A binder for this site on the [ribosomal protein bS18]-alanine N-acetyltransferase of Halomonas has to cover nonpolar side chains that lie among acidic, basic and amide groups. Burying the former is generally favorable, while burying the latter costs hydration unless they find partners. The binder here is a nanobody, and residues are numbered sequentially along each chain. All structures and changes in binding are predictions, not measurements.

Target sequence: MITELRDNDVSALEALEACALSGVSTALLREALEADTACVMGNWQENQLIGYALLARLPYDAELQAIGVRPEQRGQGVGDRLLKAVLAVAARWQSERVLLEVRESNAAAIRLYQGAGFQQDGFRRNYYPAADGGAGQESALLMSRSV

Starting nanobody: QVQLVESGGGLVQAGGSLRLSCAASGRTSSIYAMGWFRQAQGKEREFVATILLGFGITYYTNSVKGRFTISRDDATNTVYLQMNSLKPEDTAIYYCAAIEPSYAYRIYEVDGYDYWGQGTQVTVSS

In silico complex, binder last:
Amino acid sequence: MITELRDNDVSALEALEACALSGVSTALLREALEADTACVMGNWQENQLIGYALLARLPYDAELQAIGVRPEQRGQGVGDRLLKAVLAVAARWQSERVLLEVRESNAAAIRLYQGAGFQQDGFRRNYYPAADGGAGQESALLMSRSV
Amino acid sequence: QVQLVESGGGLVQAGGSLRLSCAASGRTSSIYAMGWFRQAQGKEREFVATILLGFGITYYTNSVKGRFTISRDDATNTVYLQMNSLKPEDTAIYYCAAIEPSYAYRIYEVDGYDYWGQGTQVTVSS
């Protein structure tokens, strides 16, 4: 069941991100739940939060900033359902496009986005710290989809 | 930590042009957007223009559309504001500002920006 998360869901959301490791800090997730320019969609199974997606509002576009799925629930369509939910939010906001940045090494997320109709628009070199915590950096792919 | 330094301000006659520059330094590879605000004497700081550094999408306040153009040079981490057809009401201190990646962006609002320059004065004489 997909719902918009609210202030009273903060504990479930923090617990989910602790294992999903989508790259968003818990402090930012708490702020997003209260912001009128953000929307956090959650997927619930048997009273457990198994996935979430964070969408931020821009003047003419929206940006998907995170999608996190419990490891044991990956590969079961949770990400696709969450993408459909945030695309519906973007449509309600009358956004022209949904934008995102993703680590170039994140093959699973890239496949998910491509399957949902996102296309690569470019990249930013050395945008992320290295995923392994080393000294290097990693580029981001820039992707978008019309709403 | 990001530092922003503006340049290019000055005195110009109405109808004239100026080009402002904002050079970013420090941890600049993670800046999401850069833009310009202005503050006329006795007024609050107001949005002028912003560019998203990745996607290149631009935003303008209505009073400058068609006269001002924001652009970027990724090689030098510099953003420019080309101001044409200047009017006396464009007289203000112009501030460069930058946003780090965030969960929610407030492109048109002062408190949506994380870093600020010191400002450069633009004076348009009638």
């Amino acid at each position: 069941m997909i719902t918009e998360l609210r202030d009273n869901d903060v504990s479930a959301l923090e617990a989910l991100e602790a294992c999903a490791l989508s790259g968003v800090s818990t402090a930012l997730l708490r702020e997003a739940l209260e912001a009128d320019t953000a929307c956090v969609m959650g997927n619930w199974q048997e009273n457990q939060l198994i996935g979430y997606a964070l969408l931020a509002r821009l003047p003419y576009d929206a940006e998907l900033q995170a999608i996190g799925v419990r490891p044991e629930q990956r590969g079961q369509g949770v990400g696709d359902r969450l993408l459909k939910a945030v695309l519906a939010v973007a449509a309600r906001w009358q956004s022209e496009r949904v934008l995102l940045e993703v680590r170039e090494s994140n093959a699973a997320a890239i496949r998910l986005y491509q399957g949902a109709g996102f296309q690569q628009d470019g990249f930013r070199r050395n945008y992320y710290p290295a995923a392994d915590g080393g000294a290097g950096q990693e580029s981001a792919l820039l992707m978008s989809r019309s709403v | 930590q990001v530092q922003l330094v503006e340049s290019g301000g000055g005195l110009v006659q109405a109808g004239g042009s100026l080009r402002l520059s904002c050079a970013a330094s420090g941890r600049t590879s993670s800046i999401y957007a850069m833009g310009w605000f202005r503050q006329a004497q006795g007024k609050e700081r107001e949005f002028v223009a912003t560019i998203l550094l990745g996607f290149g999408i631009t935003y303008y306040t209505n009073s400058v559309k068609g006269r001002f153009t924001i652009s970027r040079d990724d090689a030098t981490n510099t953003v420019y504001l080309q101001m044409n057809s200047l009017k006396p009401e464009d007289t203000a201190i112009y501030y460069c500002a930058a946003i780090e990646p965030s969960y929610a962006y407030r492109i048109y609002e002062v408190d949506g920006y994380d870093y600020w320059g010191q400002g450069t004065q633009v004076t348009v004489s009638s």

In the starting model, CDR1 meets target Arg124 and Glu63. CDR2 lies across the strands bearing target Leu99 and Leu142, and CDR3 spans from target Tyr127 past Gln65 to the helix bearing Leu28. Each step mutates the parent sequence, meaning the best design so far.

Step 1 combines p.Phe55Asn in CDR2 with p.Ser102Leu in CDR3, and computed binding goes down sharply. In the parent sequence, Phe55 covers target Leu99, Asp121, Leu142 and Met143, while the binder's Ser102 backbone hydrogen-bonds to target Gln65. The variant cannot be placed reliably. A small amide is probably a poor cover for that largely nonpolar patch, although either mutation could be responsible.

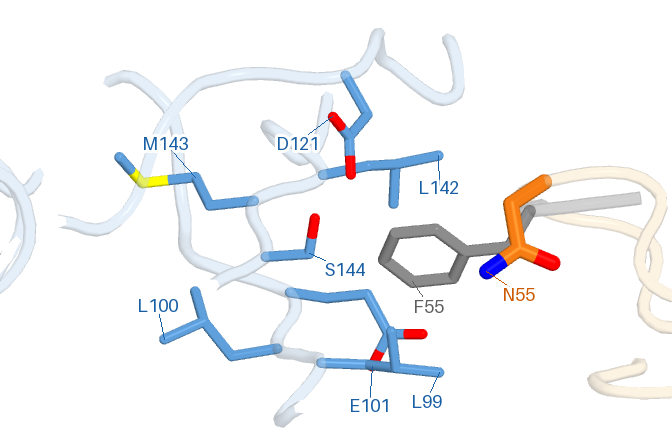
The p.Phe55Asn variant is laid onto the earlier pose, with the old side chain gray, the new one orange and target residues, including Leu99, Leu142 and Met143, blue. In every panel, a dashed line is a polar contact in that particular model; the text follows the consensus of the predictions, so the two can differ.

Step 2 makes p.Tyr103Ile in CDR3, and computed binding goes up. The tyrosine rests against target Leu28, Glu31 and Ala32. Isoleucine keeps these helix contacts and also reaches target Leu54 and Gln65, suggesting that in this pose a compact, branched side chain fits better between helix and strands. The mutation is carried forward.

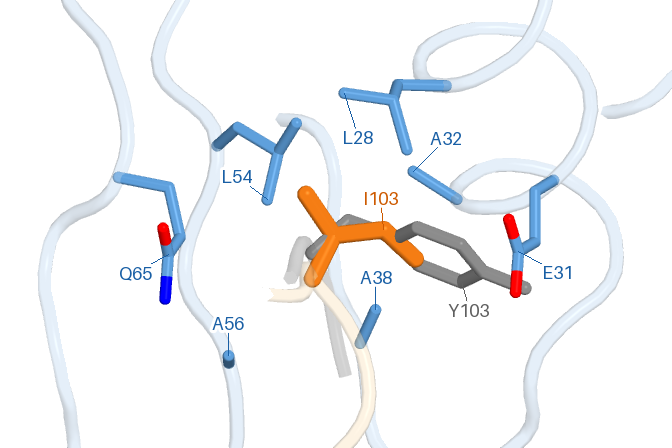
The p.Tyr103Ile site is shown with target Leu28, Glu31, Ala32, Leu54 and Gln65.

With p.Ser102Thr and p.Tyr105Phe, both in CDR3, computed binding goes up in step 3. Binder residue 102 keeps its backbone hydrogen bond to target Gln65, and the ring at 105 adds target Ala56 to its contact with Leu58. Losing the hydroxyl may suit these nonpolar neighbors, but this step does not separate the mutations. Both enter the parent sequence.

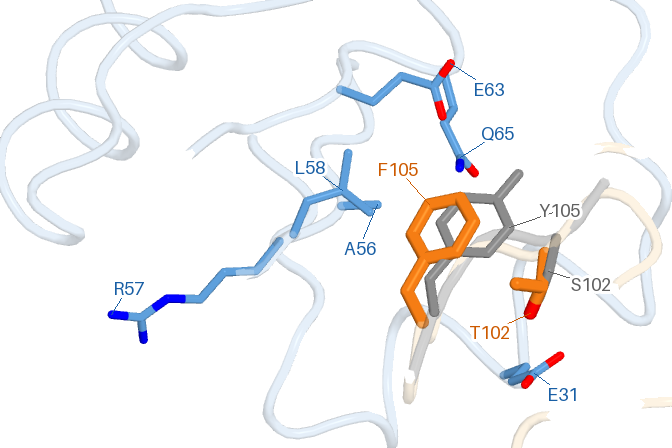
Mutations p.Tyr105Phe and p.Ser102Thr appear beside target Glu31, Ala56, Leu58 and Gln65.

Step 4 pairs p.Gly54Ser in CDR2 with p.Tyr108Asn in CDR3, and computed binding goes far down. Gly54 only grazes target Arg124 and Leu142, whereas serine hydrogen-bonds to target Glu101 and Arg124. Asparagine gives up the contact of Tyr108 with target Pro59 and finds no lasting replacement. Other hydrogen bonds form, but binder Ile31 loses its bond to target Arg124, and binder Phe55 leaves target Asp121 and Met143. The new polar contacts apparently do not repay these losses.

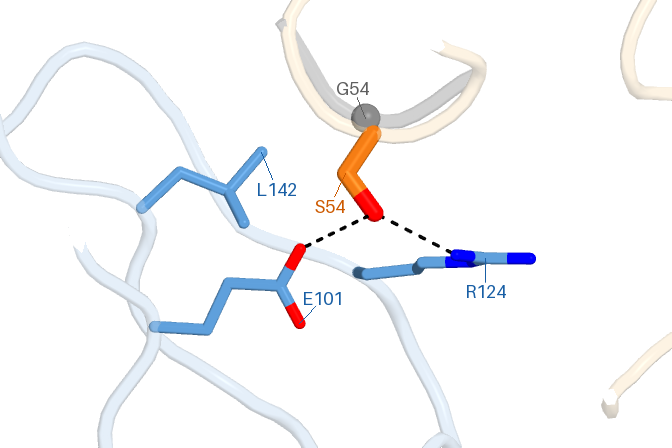
The p.Gly54Ser site is shown with target Glu101, Arg124 and Leu142.

The reversion p.Thr102Ser in step 5 sends computed binding steeply down. Both residues make the same backbone hydrogen bond to target Gln65, so the contacts do not explain the result. Threonine's branching may steady the loop in this particular pose, and the parent sequence retains it.

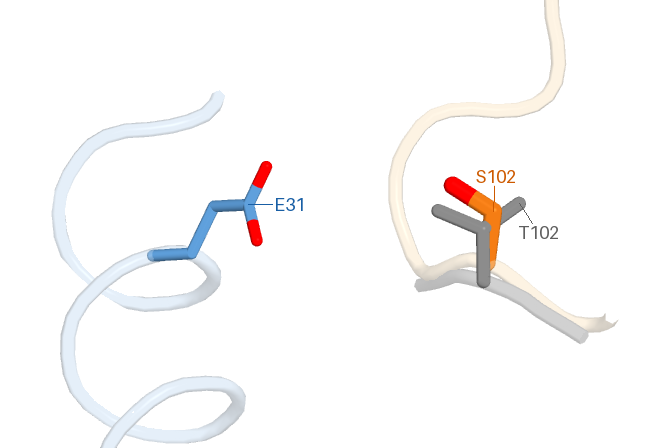
Mutation p.Thr102Ser is drawn beside target Glu31.

Step 6 is the reversion p.Ile103Tyr, and computed binding goes down. Isoleucine by now touches target Leu28, Glu31, Ala32, Ala38, Leu54 and Gln65, of which tyrosine keeps only Leu28. CDR1 gains contacts, but binder Thr102 loses its bond to target Gln65 and binder Phe105 leaves target Leu58. In this background, the larger ring seems to unseat CDR3.

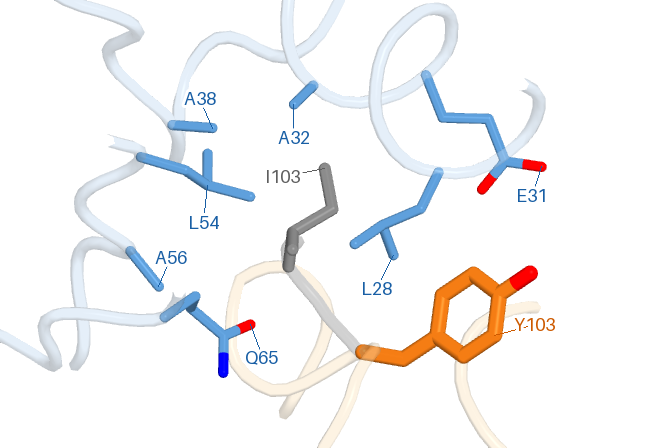
The p.Ile103Tyr site is shown with target Leu28, Ala32, Ala38, Leu54 and Gln65.

For p.Ile31Val in CDR1 together with p.Phe55Ile, in step 7, computed binding goes down by a wide margin. No dependable pose emerges. Binder Ile31 bonds to target Arg124 through its backbone, which valine could also do. Suspicion therefore falls on the loss of the flat ring over target Leu99, Leu142 and Met143, though neither mutation is isolated.

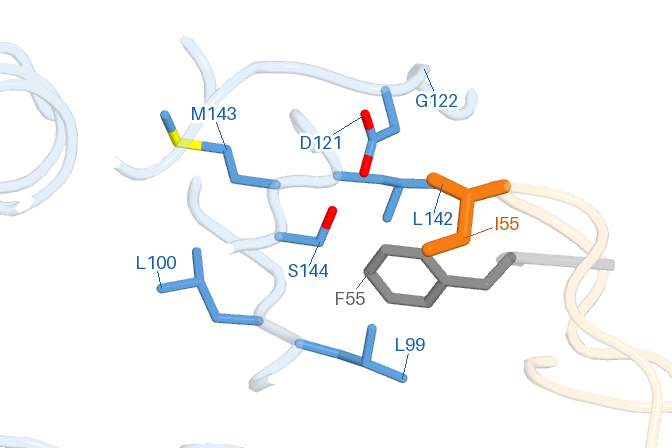
Mutation p.Phe55Ile appears among target Leu99, Asp121, Leu142 and Met143.

Step 8 combines p.Tyr59Val in CDR2 with p.Ile103Tyr, and computed binding goes up. The pose shifts. Valine keeps the contact with target Pro59 but drops Tyr60, and binder Tyr103 lies against target Val24 and Leu28, leaving most of the isoleucine site. Binder Ser29 gains packing and a hydrogen bond with target Asn126, while binder Thr102 lets go of target Gln65. Since p.Ile103Tyr alone is unfavorable in the same parent sequence, the smaller residue at 59 plausibly allows a placement that accommodates the ring. Both mutations are kept.

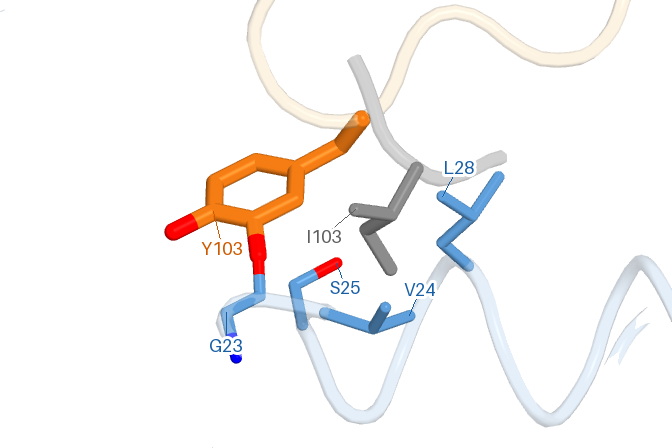
The p.Ile103Tyr site is shown with target Val24 and Leu28, with the old binder laid onto the new pose.

In step 9, p.Pro101Arg and p.Thr102Ser in CDR3 take computed binding up. Arginine preserves the proline's contacts with target Tyr127 and Tyr128, extends to Pro129 and hydrogen-bonds to the Tyr127 backbone. Its long chain and hydrogen-donating tip seem well matched to this aromatic loop. Binder Thr102 has no stable partner after the shift, and serine only brushes target Tyr127, which may be why the exchange that is costly in step 5 is tolerated here. The pair is carried forward, with their separate contributions unknown.

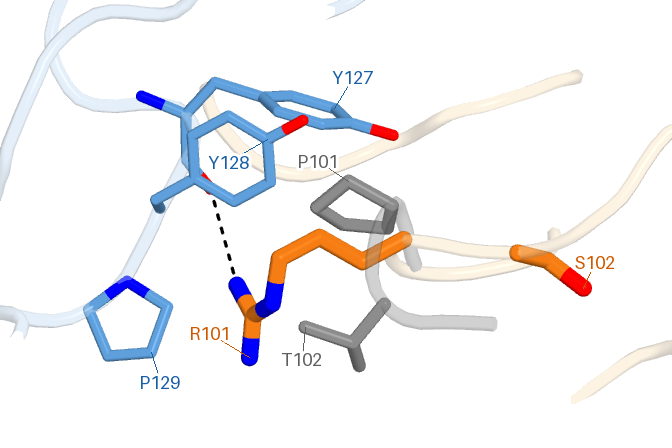
Mutations p.Pro101Arg and p.Thr102Ser appear beside target Tyr127, Tyr128 and Pro129.

Step 10 introduces p.Phe55Met and p.Tyr103Leu, and computed binding goes down. Methionine covers the phenylalanine's patch except for target Ser144, and leucine matches the tyrosine's contacts with target Val24, Leu28 and Gln65. However, binder Ile57 and Ala104 both come off target Leu58. One or both rings may help position their neighbors.

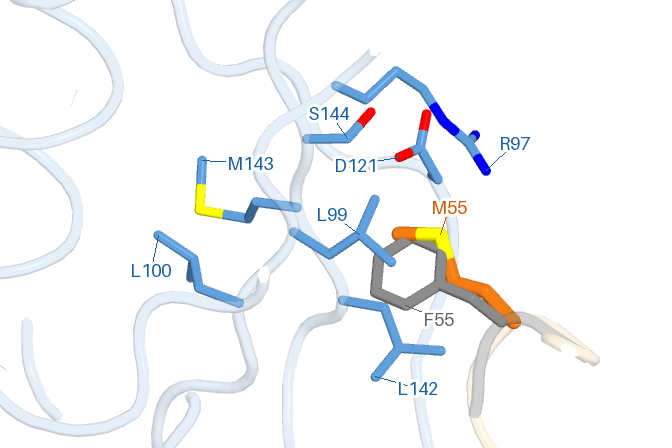
The p.Phe55Met site is shown with target Leu99, Leu142, Met143 and Ser144.

With the CDR1 mutations p.Ser30Leu and p.Tyr32Val in step 11, computed binding goes down sharply. Tyr32 lies against target Glu63 and hydrogen-bonds to it, whereas valine has no hydroxyl and contacts target Tyr127 instead. Binder residue 30 remains peripheral. Binder Ser29 also loses its bond to target Arg124 and its packing against Asn126, and binder Ile57 leaves target Leu58.

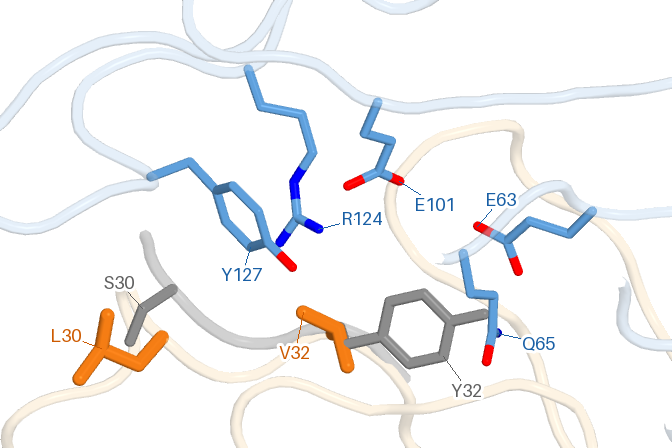
Mutations p.Tyr32Val and p.Ser30Leu are drawn with target Glu63, Arg124 and Tyr127.

Step 12 makes p.Ser30Leu alone, and computed binding goes down, though less steeply. Leucine only skims target Asn126, Tyr127 and Gln137, and binder Ser29 again loses its backbone bond to target Arg124. The added bulk appears to disturb the loop while burying little. The deeper fall in step 11 then points to a separate contribution from binder Tyr32.

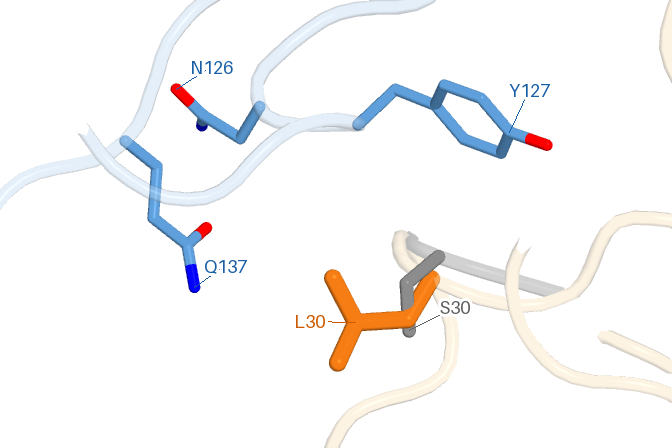
The p.Ser30Leu site is shown with target Asn126, Tyr127 and Gln137.

In step 13, p.Phe55Gly sends computed binding far down. The ring that covers target Leu99, Asp121, Leu142, Met143 and Ser144 is gone, and the variant has no well-defined placement. This single mutation supports the reading of Phe55 as an anchor, although glycine may also loosen CDR2.

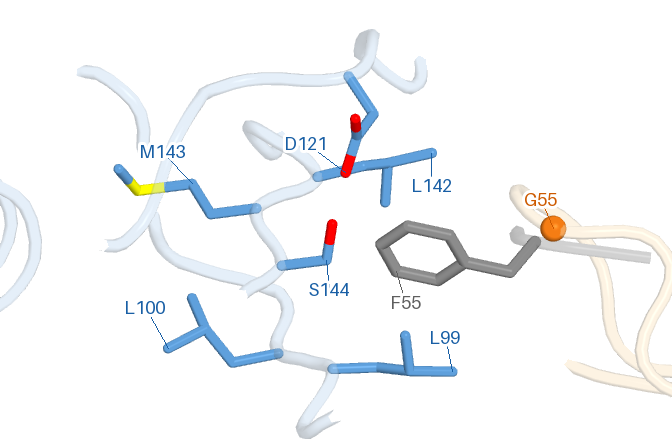
The p.Phe55Gly variant is laid onto the earlier pose beside target Leu99, Leu142 and Met143.

Step 14 makes p.Ala104Tyr in CDR3, and computed binding goes down. The backbone bond to target Gln65 survives, but the alanine's contact with target Leu58 does not. Binder Ile57 also leaves that leucine, binder Arg101 loses its bond to target Tyr127, and binder Arg106 comes off target Leu28. These scattered losses suggest that the ring is too large for the space.

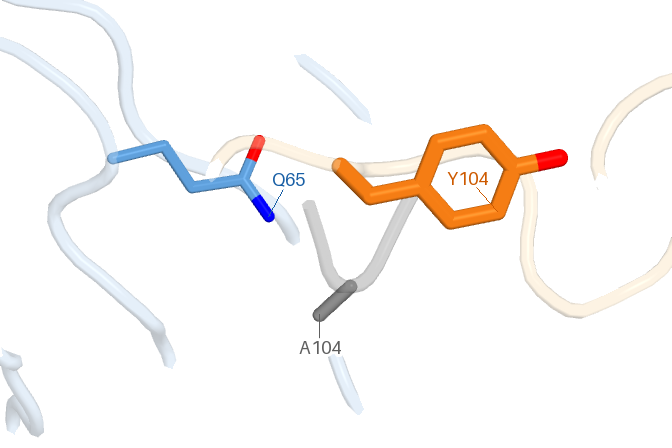
The p.Ala104Tyr site is shown with target Gln65, with the old binder laid onto the new pose.

When p.Ile31Asn and p.Tyr108His are combined in step 15, computed binding goes down. Asparagine retains the backbone bond to target Arg124, while histidine fails to hold the contact that Tyr108 now makes with target Thr37. That loss is the visible difference, but greater polarity at binder position 31 could also matter.

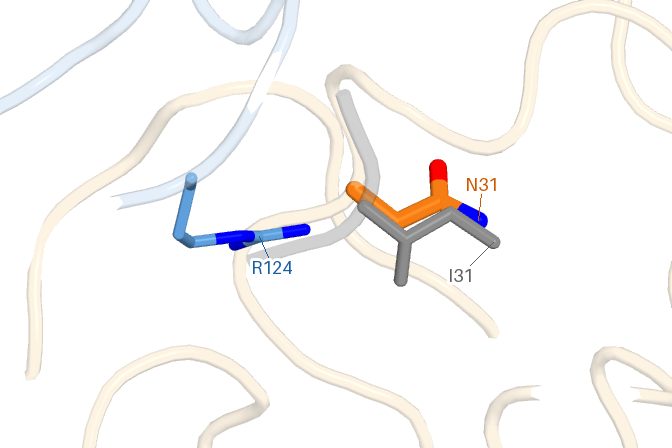
Mutation p.Ile31Asn is drawn beside target Arg124.

Step 16 places p.Leu52Phe and p.Gly54Asp in CDR2, and computed binding goes down heavily. In the parent sequence, Leu52 touches target Leu58, and Gly54 just reaches target Glu101, Arg124 and Leu142. The variant's pose is too uncertain to read. Crowding by either new side chain is plausible, as is repulsion between the aspartate and target Glu101.

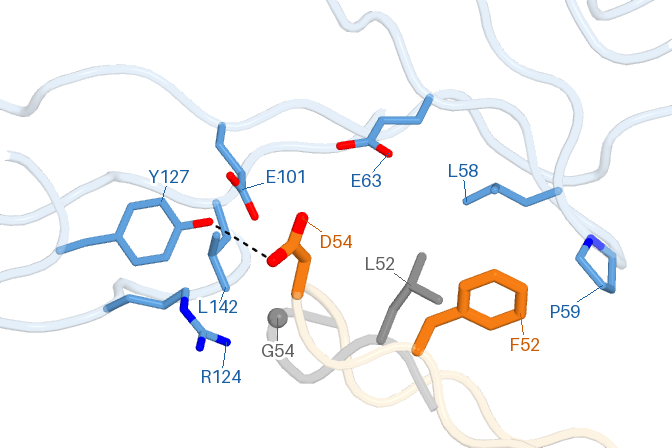
Mutations p.Gly54Asp and p.Leu52Phe appear with target Leu58, Glu101, Arg124 and Leu142.

With p.Phe55Gly and p.Phe105Arg in step 17, computed binding goes far down. Binder Phe105 by now occupies a mostly nonpolar site formed by target Glu31, Ala32, Ala35, Ala38 and Leu54, where a charge could be costly to bury. The variant yields no trustworthy pose, but p.Phe55Gly alone has that effect, so little can be concluded about the arginine.

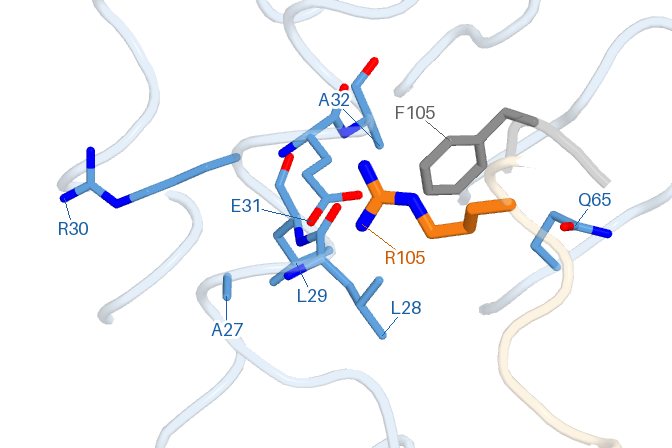
The p.Phe105Arg variant is laid onto the earlier pose beside target Leu28, Glu31 and Ala32.

Step 18 pairs p.Arg101Phe with p.Tyr108Phe, and computed binding goes down. Phenylalanine at 101 still meets target Tyr127 and Pro129, but loses Tyr128 and the hydrogen bond to the Tyr127 backbone. Binder residue 108 stays against target Thr37. The missing arginine contacts are the likelier cause, though this is not tested separately.

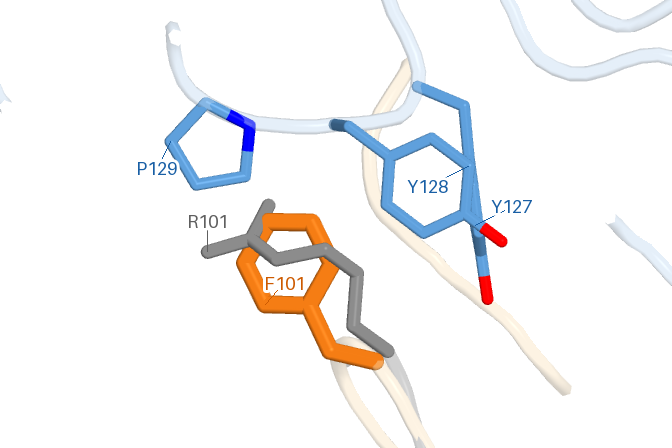
The p.Arg101Phe site is shown with target Tyr127, Tyr128 and Pro129.

The best design is the parent sequence established in step 9, with computed binding far above that of the start. It carries p.Tyr59Val, p.Pro101Arg and p.Tyr105Phe, and positions 102 and 103 have returned to their original residues.

Final nanobody: QVQLVESGGGLVQAGGSLRLSCAASGRTSSIYAMGWFRQAQGKEREFVATILLGFGITVYTNSVKGRFTISRDDATNTVYLQMNSLKPEDTAIYYCAAIERSYAFRIYEVDGYDYWGQGTQVTVSS

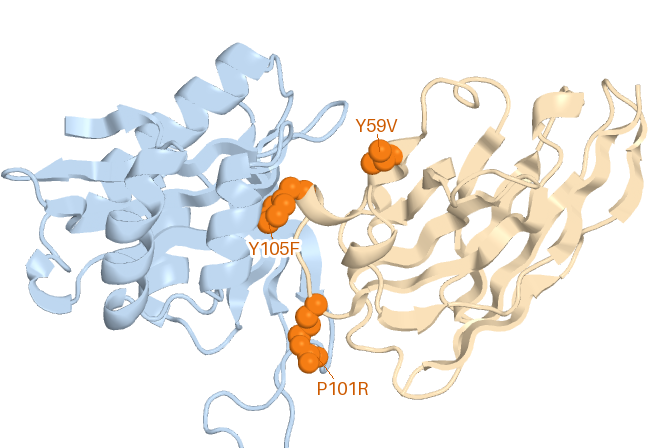
The final complex is shown with the target pale blue, the binder pale orange and the side chains that differ from the start as orange spheres.

Against this target, the predictions favor a binder with a phenylalanine at 55 over target Leu99, Leu142 and Met143, and a nonpolar ring at 105 between the target helix and Leu54. Around these they favor well-placed hydrogen-bond donors: tyrosine at 32 for target Glu63, and arginine at 101 for the target Tyr127 loop. In the best model, the backbones of binder residues 29 and 31 hold target Arg124, that of binder Ala104 holds target Gln65, and binder Arg106 forms a salt bridge with target Glu31. Preferences at binder positions 59, 102 and 103 appear coupled, with Thr102 and Ile103 suiting Tyr59, while Val59 accommodates Tyr103 and, alongside Arg101, Ser102.

The predictions disfavor stripping the side chain from binder position 55, replacing Tyr32 with a small nonpolar residue, and adding bulk at 30 or 104. On the weaker evidence of paired mutations, they also favor keeping glycine at 54 and tyrosine at 108, and they do not reward new hydrogen bonds that come at the expense of existing packing.